The binder covered a mostly helical surface of the HTH-type transcriptional regulator TtuA, where a patch of small hydrophobic side chains lay beside polar and charged residues and a neighboring strand. All structures and outcomes described here came from computation, not from experiment.

Target sequence: MDLRQLTYFLRVSELGSVTAAAAALHVTQPTLTKSIGLLERELGTALFTRLPRGLELTEAGRRLVRHAEAVRNQVRDAHRELAALSATSTGMVTIGAGPAWLRRLMPEAVARATALHPGMQVRIVGGFDESLMRSLLSGDLDFVVAELPWTRAHDGTVVETLTRDVLCVCARAGHPLDARTSIGLSDLLSYPWVLPVRATRARQRLDALFVAQNAVPPEPTVETDSMAFMLAFVAASDALTYTTRTTTEMPEGSGLATLAVPQLDNERVAGVIFRRGAWRSPAVDALLAELRTICRNVRFN

Starting minibinder, 81 residues: MKKYFDDYLDQYPELGLDDVRYDVYSVFKQQYRKKKRERGDDDDDVDDLDDDELDELELNEEDKKFQRDFLERYIKWKRSR

The predicted pose of the binder on its target:
Amino acid sequence: MDLRQLTYFLRVSELGSVTAAAAALHVTQPTLTKSIGLLERELGTALFTRLPRGLELTEAGRRLVRHAEAVRNQVRDAHRELAALSATSTGMVTIGAGPAWLRRLMPEAVARATALHPGMQVRIVGGFDESLMRSLLSGDLDFVVAELPWTRAHDGTVVETLTRDVLCVCARAGHPLDARTSIGLSDLLSYPWVLPVRATRARQRLDALFVAQNAVPPEPTVETDSMAFMLAFVAASDALTYTTRTTTEMPEGSGLATLAVPQLDNERVAGVIFRRGAWRSPAVDALLAELRTICRNVRFN
Amino acid sequence: MKKYFDDYLDQYPELGLDDVRYDVYSVFKQQYRKKKRERGDDDDDVDDLDDDELDELELNEEDKKFQRDFLERYIKWKRSR
């Protein structure tokens, strides 16, 4: 088993087609097919199943993907580290983050870091925990900024705490509930809700807090994975949502107010997540330094 | 208390136990924070507690009942979705 065989295996796995993988790798189909066949023979098991719809991984194939990705990531890290010895320029840094973190803290941190390091290039990828985790472990991201603890991050990742925030019930400024100093859960259920999809931690926390109050969680009129849509919908209606106080302090959230429902406030911690054992470039370290500086200045109310 | 919660959750493996446990302990952490604030104590260290440390906290019988009742209601709600 060698690096070429693992690279070919991963590419076939990613594209689901030997033909497409051979094209992407700039090799012939017979070369690629032979390499996969030799790997399967050496391991004593099939890695793919041929189906009418195309090529799919076996259970052994799915397990090998995790190991092959780790090997690919370490080879990449070795090349990047050695290249950094002979260059002052920093390469591409790719960062994953959830929408709340991207709106306030990330743009300022990136602006500061790139001003201090003109050769630095930064790519920002938005998403939710599951897609960001997959991209982190595959090597597509250098690090992720997300809520801690990260439920799926414990075996292959390490974390550093950055800041604290509060999930709270929000509405448009001037909402009928905005002026009230005491709001019951039944008052909240009199209004429509726009909420993130069930896979998000904000949605899960809201549901759990209603259940903790012996109440039925709201069924949203609108369910979305778009923060921009959610904020615009709240601003244009009497709908309620559940998001961070930091979001309401941003320009895009300036038309929103937090409601006085402290029983639904959920304090949370955000941090940076890396692959365990990953090499951290000088560019990554520079960005983290600016992130830490900006997060120290953020008020957590 | 951790053994009780883990044993209860193990009865429902179809629910994605890590995510459910995380939600449950988030609610428990908020309960502890509220209790510390009611006593006038500083609650800054609540975020540093892990699940094991949260389970080792001494609770009165009313608070233990709250935790058990919430866990049971939350699991029922999750299963009915």

In the starting design, which served as the first reference, helix 5 laid Phe70, Tyr74 and Trp77 around target Val211. Helix 2 placed Val27 against target Ala208 and hydrogen-bonded to Arg201, Asp265 and Asn266. Throughout, residues numbered above 81 belong to the target and the rest to the binder.

## Round 1: positions 22, 23 and 30

Y22K + D23Y + Q30M gave a large predicted loss. Tyr22 had rested against target Arg201 and Arg205, where lysine might be repelled, and methionine could not replicate Gln30's hydrogen bond to the Asp265 backbone. The variant could not be placed reliably, so these explanations remained tentative.

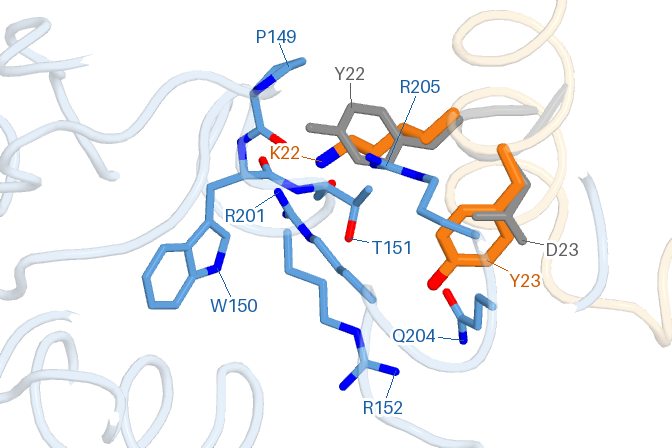
Y22K + D23Y overlaid on the reference pose near target Pro149, Arg201 and Arg205, with old side chains gray, new ones orange and target residues blue. In every panel, a dashed line is a polar contact in that particular model; the discussion ignores those that don't recur across predictions.

## Round 2: positions 26, 73 and 74

S26A + R73Y + Y74V was predicted to diminish binding sharply, and no dependable pose emerged. Ser26 had hydrogen-bonded to target Asn266, and Arg73 to Asn214 and the backbone of Val211 and Ala212. Tyr74 had covered Ala208 and Val211, which the shorter valine might not reach.

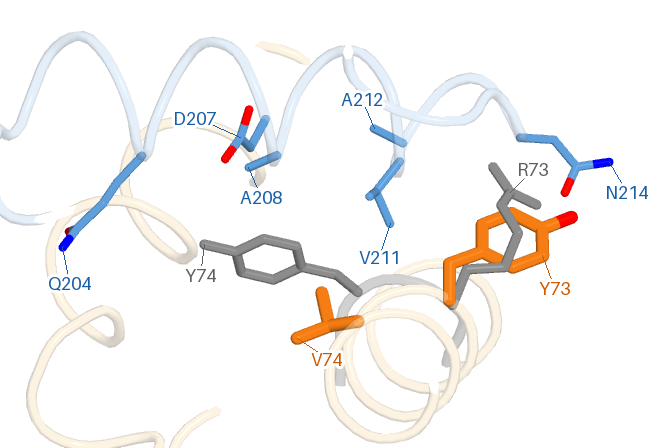
R73Y + Y74V beside target Ala208, Val211, Ala212 and Asn214.

## Round 3: positions 23 and 70

With D23Y + F70I, the design was expected to be a much weaker binder. Its placement was uncertain. Isoleucine may have covered target Ala208, Val211 and Ala212 less well than Phe70's broad ring, or tyrosine may have crowded a spot where Asp23 only grazed Gln204 and Arg205.

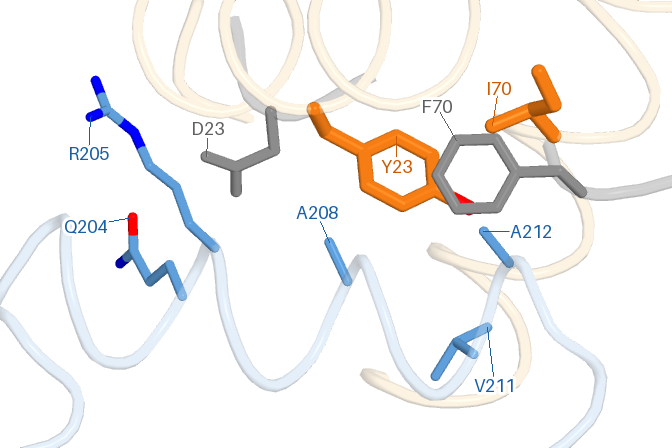
D23Y + F70I near target Gln204, Arg205, Ala208 and Ala212.

## Round 4: positions 30 and 70

Predicted affinity decreased greatly with Q30N + F70Y, and the binding mode was unresolved. Asparagine, one carbon shorter than glutamine, may have fallen short of the target's Asp265 backbone. Tyrosine added a hydroxyl to a ring that had faced nonpolar side chains, where burying it could be costly.

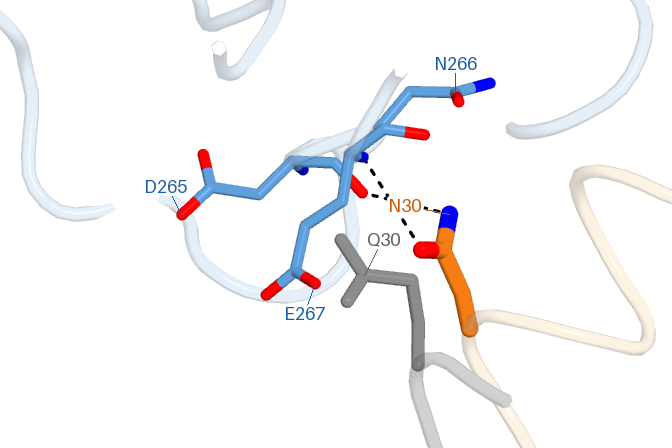
Q30N beside target Asp265, Asn266 and Glu267.

## Round 5: positions 23 and 26

D23S + S26N produced a predicted gain and became the reference. Ser26 had hydrogen-bonded to target Asn266, whereas the longer Asn26 bonded to Arg205. Ser23, like the aspartate before it, made only glancing contact. Elsewhere, Asp19 and Tyr22 engaged Gln204 and Val27 reached Ala212, suggesting that the pair let helix 2 settle more snugly.

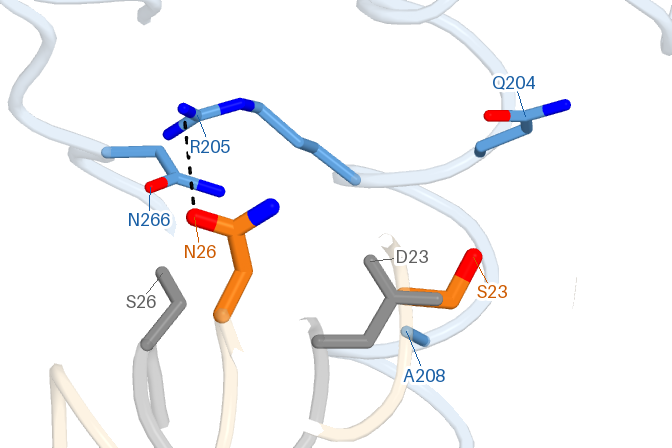
D23S + S26N among target Gln204, Arg205, Ala208 and Asn266.

## Round 6: positions 33 and 49

R33K + L49F was expected to hurt binding. Lys33 kept the salt bridge to target Glu267 but lost arginine's packing against it. Leu49 had brushed Pro149, while Phe49 found no lasting partner. The binder shifted, gaining contact with Trp150 but giving up hydrogen bonds to Gln204 and Arg205.

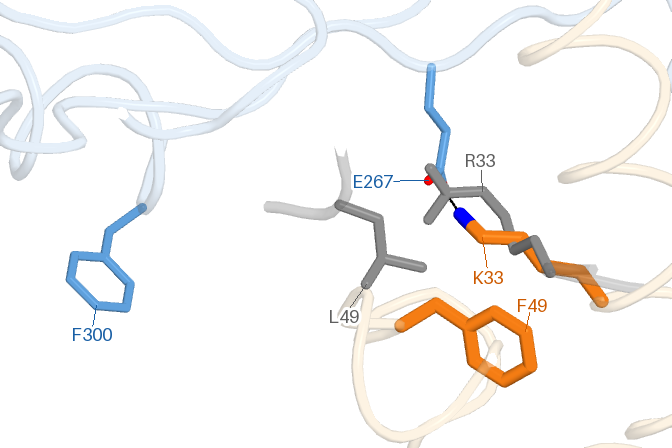
R33K + L49F with target Glu267 and Phe300.

## Round 7: positions 30 and 70

A predicted loss followed Q30K + F70M. Gln30 had hydrogen-bonded to target Asn266 in the reference; in a shifted pose, Lys30 bonded to the Asp265 backbone instead. Met70 touched Ala212 but missed Ala208 and Val211, suggesting that a flexible chain covered this patch less well than a ring.

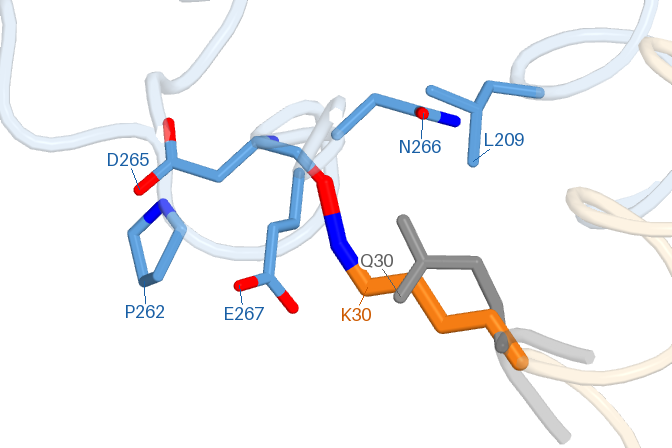
Q30K near target Leu209, Asp265 and Asn266.

## Round 8: positions 37, 49 and 77

R37Q + L49M + W77Q was predicted to diminish binding severely, with no trustworthy pose. The mutations removed both Arg37's salt bridge to target Glu267 and the Trp77 ring that had lain across Asp207, Val211 and Pro217. Glutamine probably offered too little nonpolar surface to replace tryptophan.

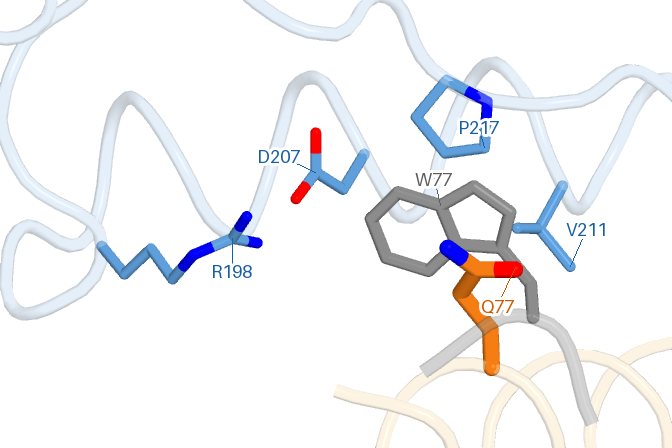
W77Q beside target Asp207, Val211 and Pro217.

## Round 9: positions 49 and 73

L49A + R73E brought a large predicted loss, and the complex could not be modelled with confidence. Leu49 had hardly met the target, making position 73 the likelier cause. Arginine had donated hydrogen bonds to the backbone of Val211 and Ala212, something a charged glutamate cannot do.

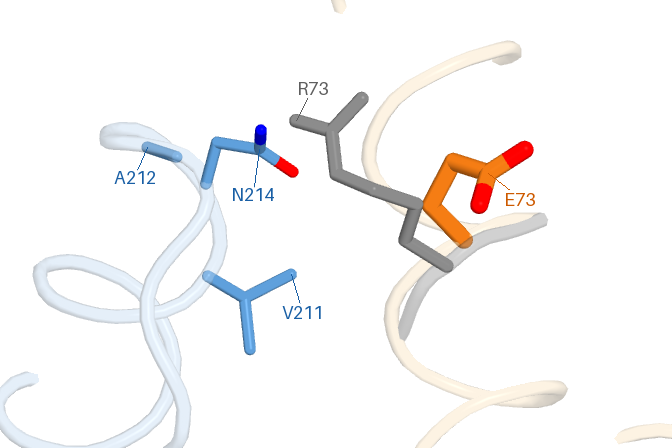
R73E beside target Val211, Ala212 and Asn214.

## Round 10: positions 14 and 26

Predicted affinity decreased with E14D + N26S. Neither residue at position 14 held a contact, which pointed to position 26. Returning to serine traded the hydrogen bond with target Arg205 for one with Asn266, while Gln30 lost its own bond to Asn266.

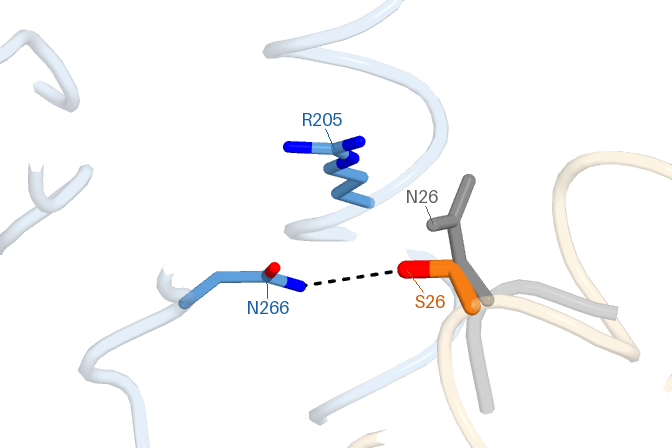
N26S with target Arg205 and Asn266.

## Round 11: positions 20, 23 and 26

The V20I + S23D + N26S variant was expected to be a weaker binder. Position 20 stayed clear of the target and position 23 remained marginal. Ser26 again bonded to Asn266 as Gln30 let go of it, strengthening the case for asparagine at 26.

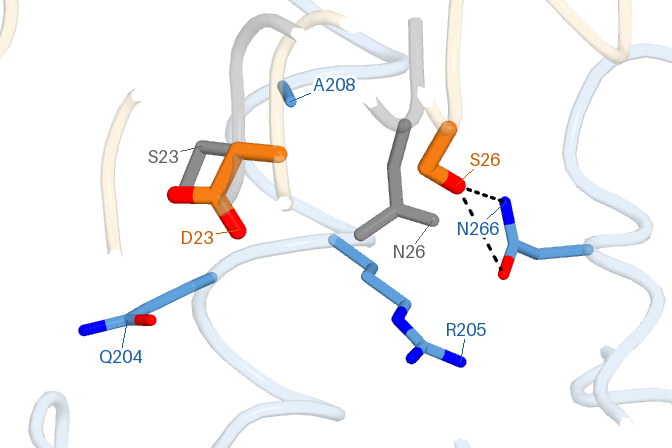
S23D + N26S near target Gln204, Arg205, Ala208 and Asn266.

## Round 12: positions 22, 30 and 73

Y22E + Q30S + R73Y was expected to hurt binding badly. In an altered pose, Glu22 formed a salt bridge with target Arg201 in place of tyrosine's hydrogen bonds to Glu147 and Arg205. The short Ser30 scarcely reached Asn266. Tyr73 still leaned on Asn214 but lacked arginine's bonds to the target backbone, and the new salt bridge apparently could not compensate.

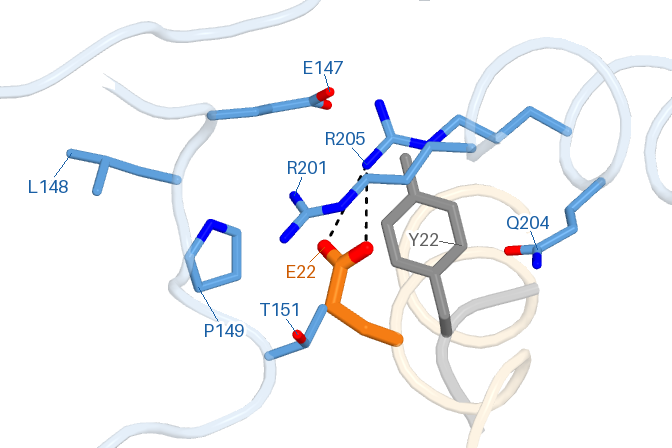
Y22E among target Glu147, Pro149, Arg201 and Arg205.

## Round 13: positions 23 and 33

S23V + R33Y led to a predicted loss. Val23 made more contact than serine had, nestling against target Arg201, Gln204 and Arg205, but the binder moved and Asp19 and Tyr22 released Gln204. Tyr33 lost arginine's hold on Glu267. Either mutation could have been responsible.

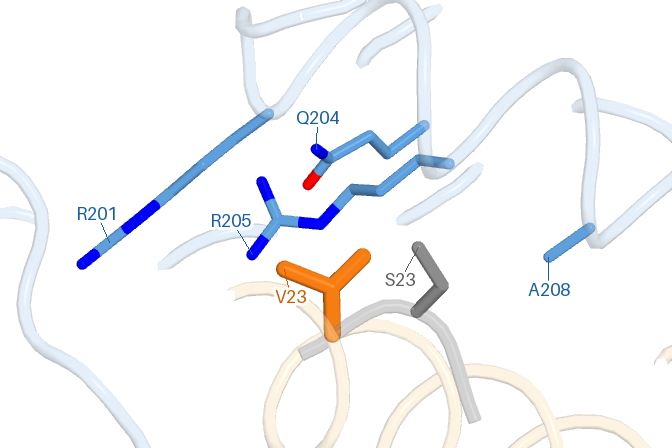
S23V beside target Arg201, Gln204 and Arg205.

## Round 14: positions 29 and 81

K29R + R81L was predicted to boost binding, and both joined the round 5 mutations in the reference. Arg81 had formed a salt bridge with target Glu219 but also sat near the like-charged Arg198. Leu81 instead lay against Arg198, plausibly exchanging repulsion for nonpolar contact. Position 29 went from skimming Pro149 to no stable contact, so it probably mattered less.

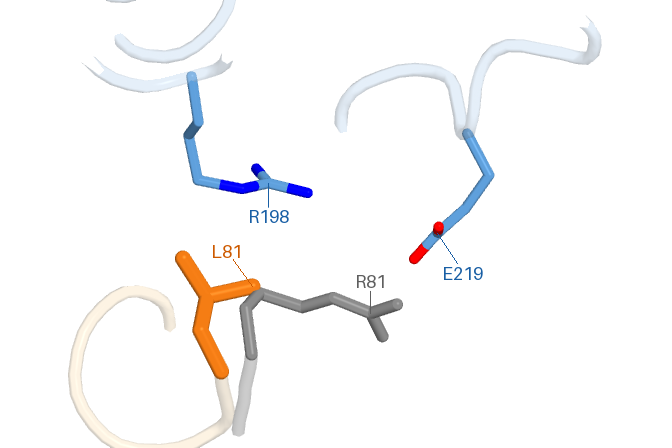
R81L with target Arg198 and Glu219.

## Round 15: positions 8, 19 and 22

Predicted affinity increased with Y8F + D19S + Y22D, and all three were kept. Position 8 stayed outside the interface. Asp22 gave up tyrosine's broad contacts with target Glu147, Arg201, Gln204 and Arg205, merely brushing Thr151. The binder repositioned: Ser19 used its backbone to replace Asp19's hydrogen bond to Gln204, and Val20 and Ser23 closed around that same residue. This fit may have outweighed the losses, which included Asn26's bond to Arg205 and Arg33's salt bridge to Glu267.

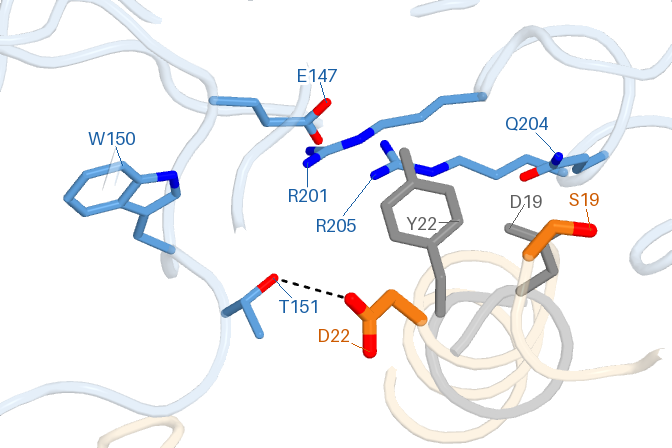
D19S + Y22D near target Glu147, Thr151, Arg201 and Gln204.

## The resulting design

The round 15 variant was the best overall, with a large predicted gain over the start. It carried Y8F + D19S + Y22D + D23S + S26N + K29R + R81L.

Final sequence: MKKYFDDFLDQYPELGLDSVRDSVYNVFRQQYRKKKRERGDDDDDVDDLDDDELDELELNEEDKKFQRDFLERYIKWKRSL

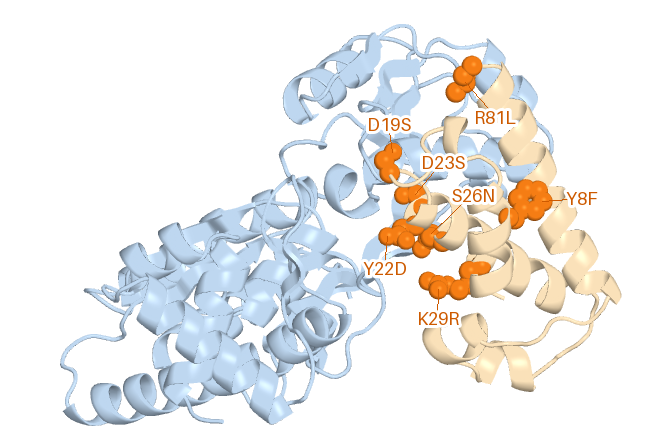
The final complex, with the target pale blue, the binder pale orange and side chains that differ from the start as orange spheres.

The predictions favored nonpolar coverage of target Ala208, Val211 and Ala212 by Val27 and the rings of Phe70, Tyr74 and Trp77, with Arg73 donating hydrogen bonds to the adjacent backbone. Along helix 2 they favored neutral amides: Asn26 and Gln30 bonding to Asn266, Gln30 also to the Asp265 backbone, and Gln31 to Gln213. Around target Gln204, serines at 19 and 23 worked alongside Val20, and leucine appeared preferable to a positive charge near Arg198. Neither Tyr22 nor the Arg33 salt bridge was indispensable, despite their early contacts.

The predictions argued against replacing Gln30, Phe70 or Arg73 and, on thinner evidence, against shrinking Tyr74 or Trp77. Every variant that did so showed a predicted loss, although each also carried other mutations.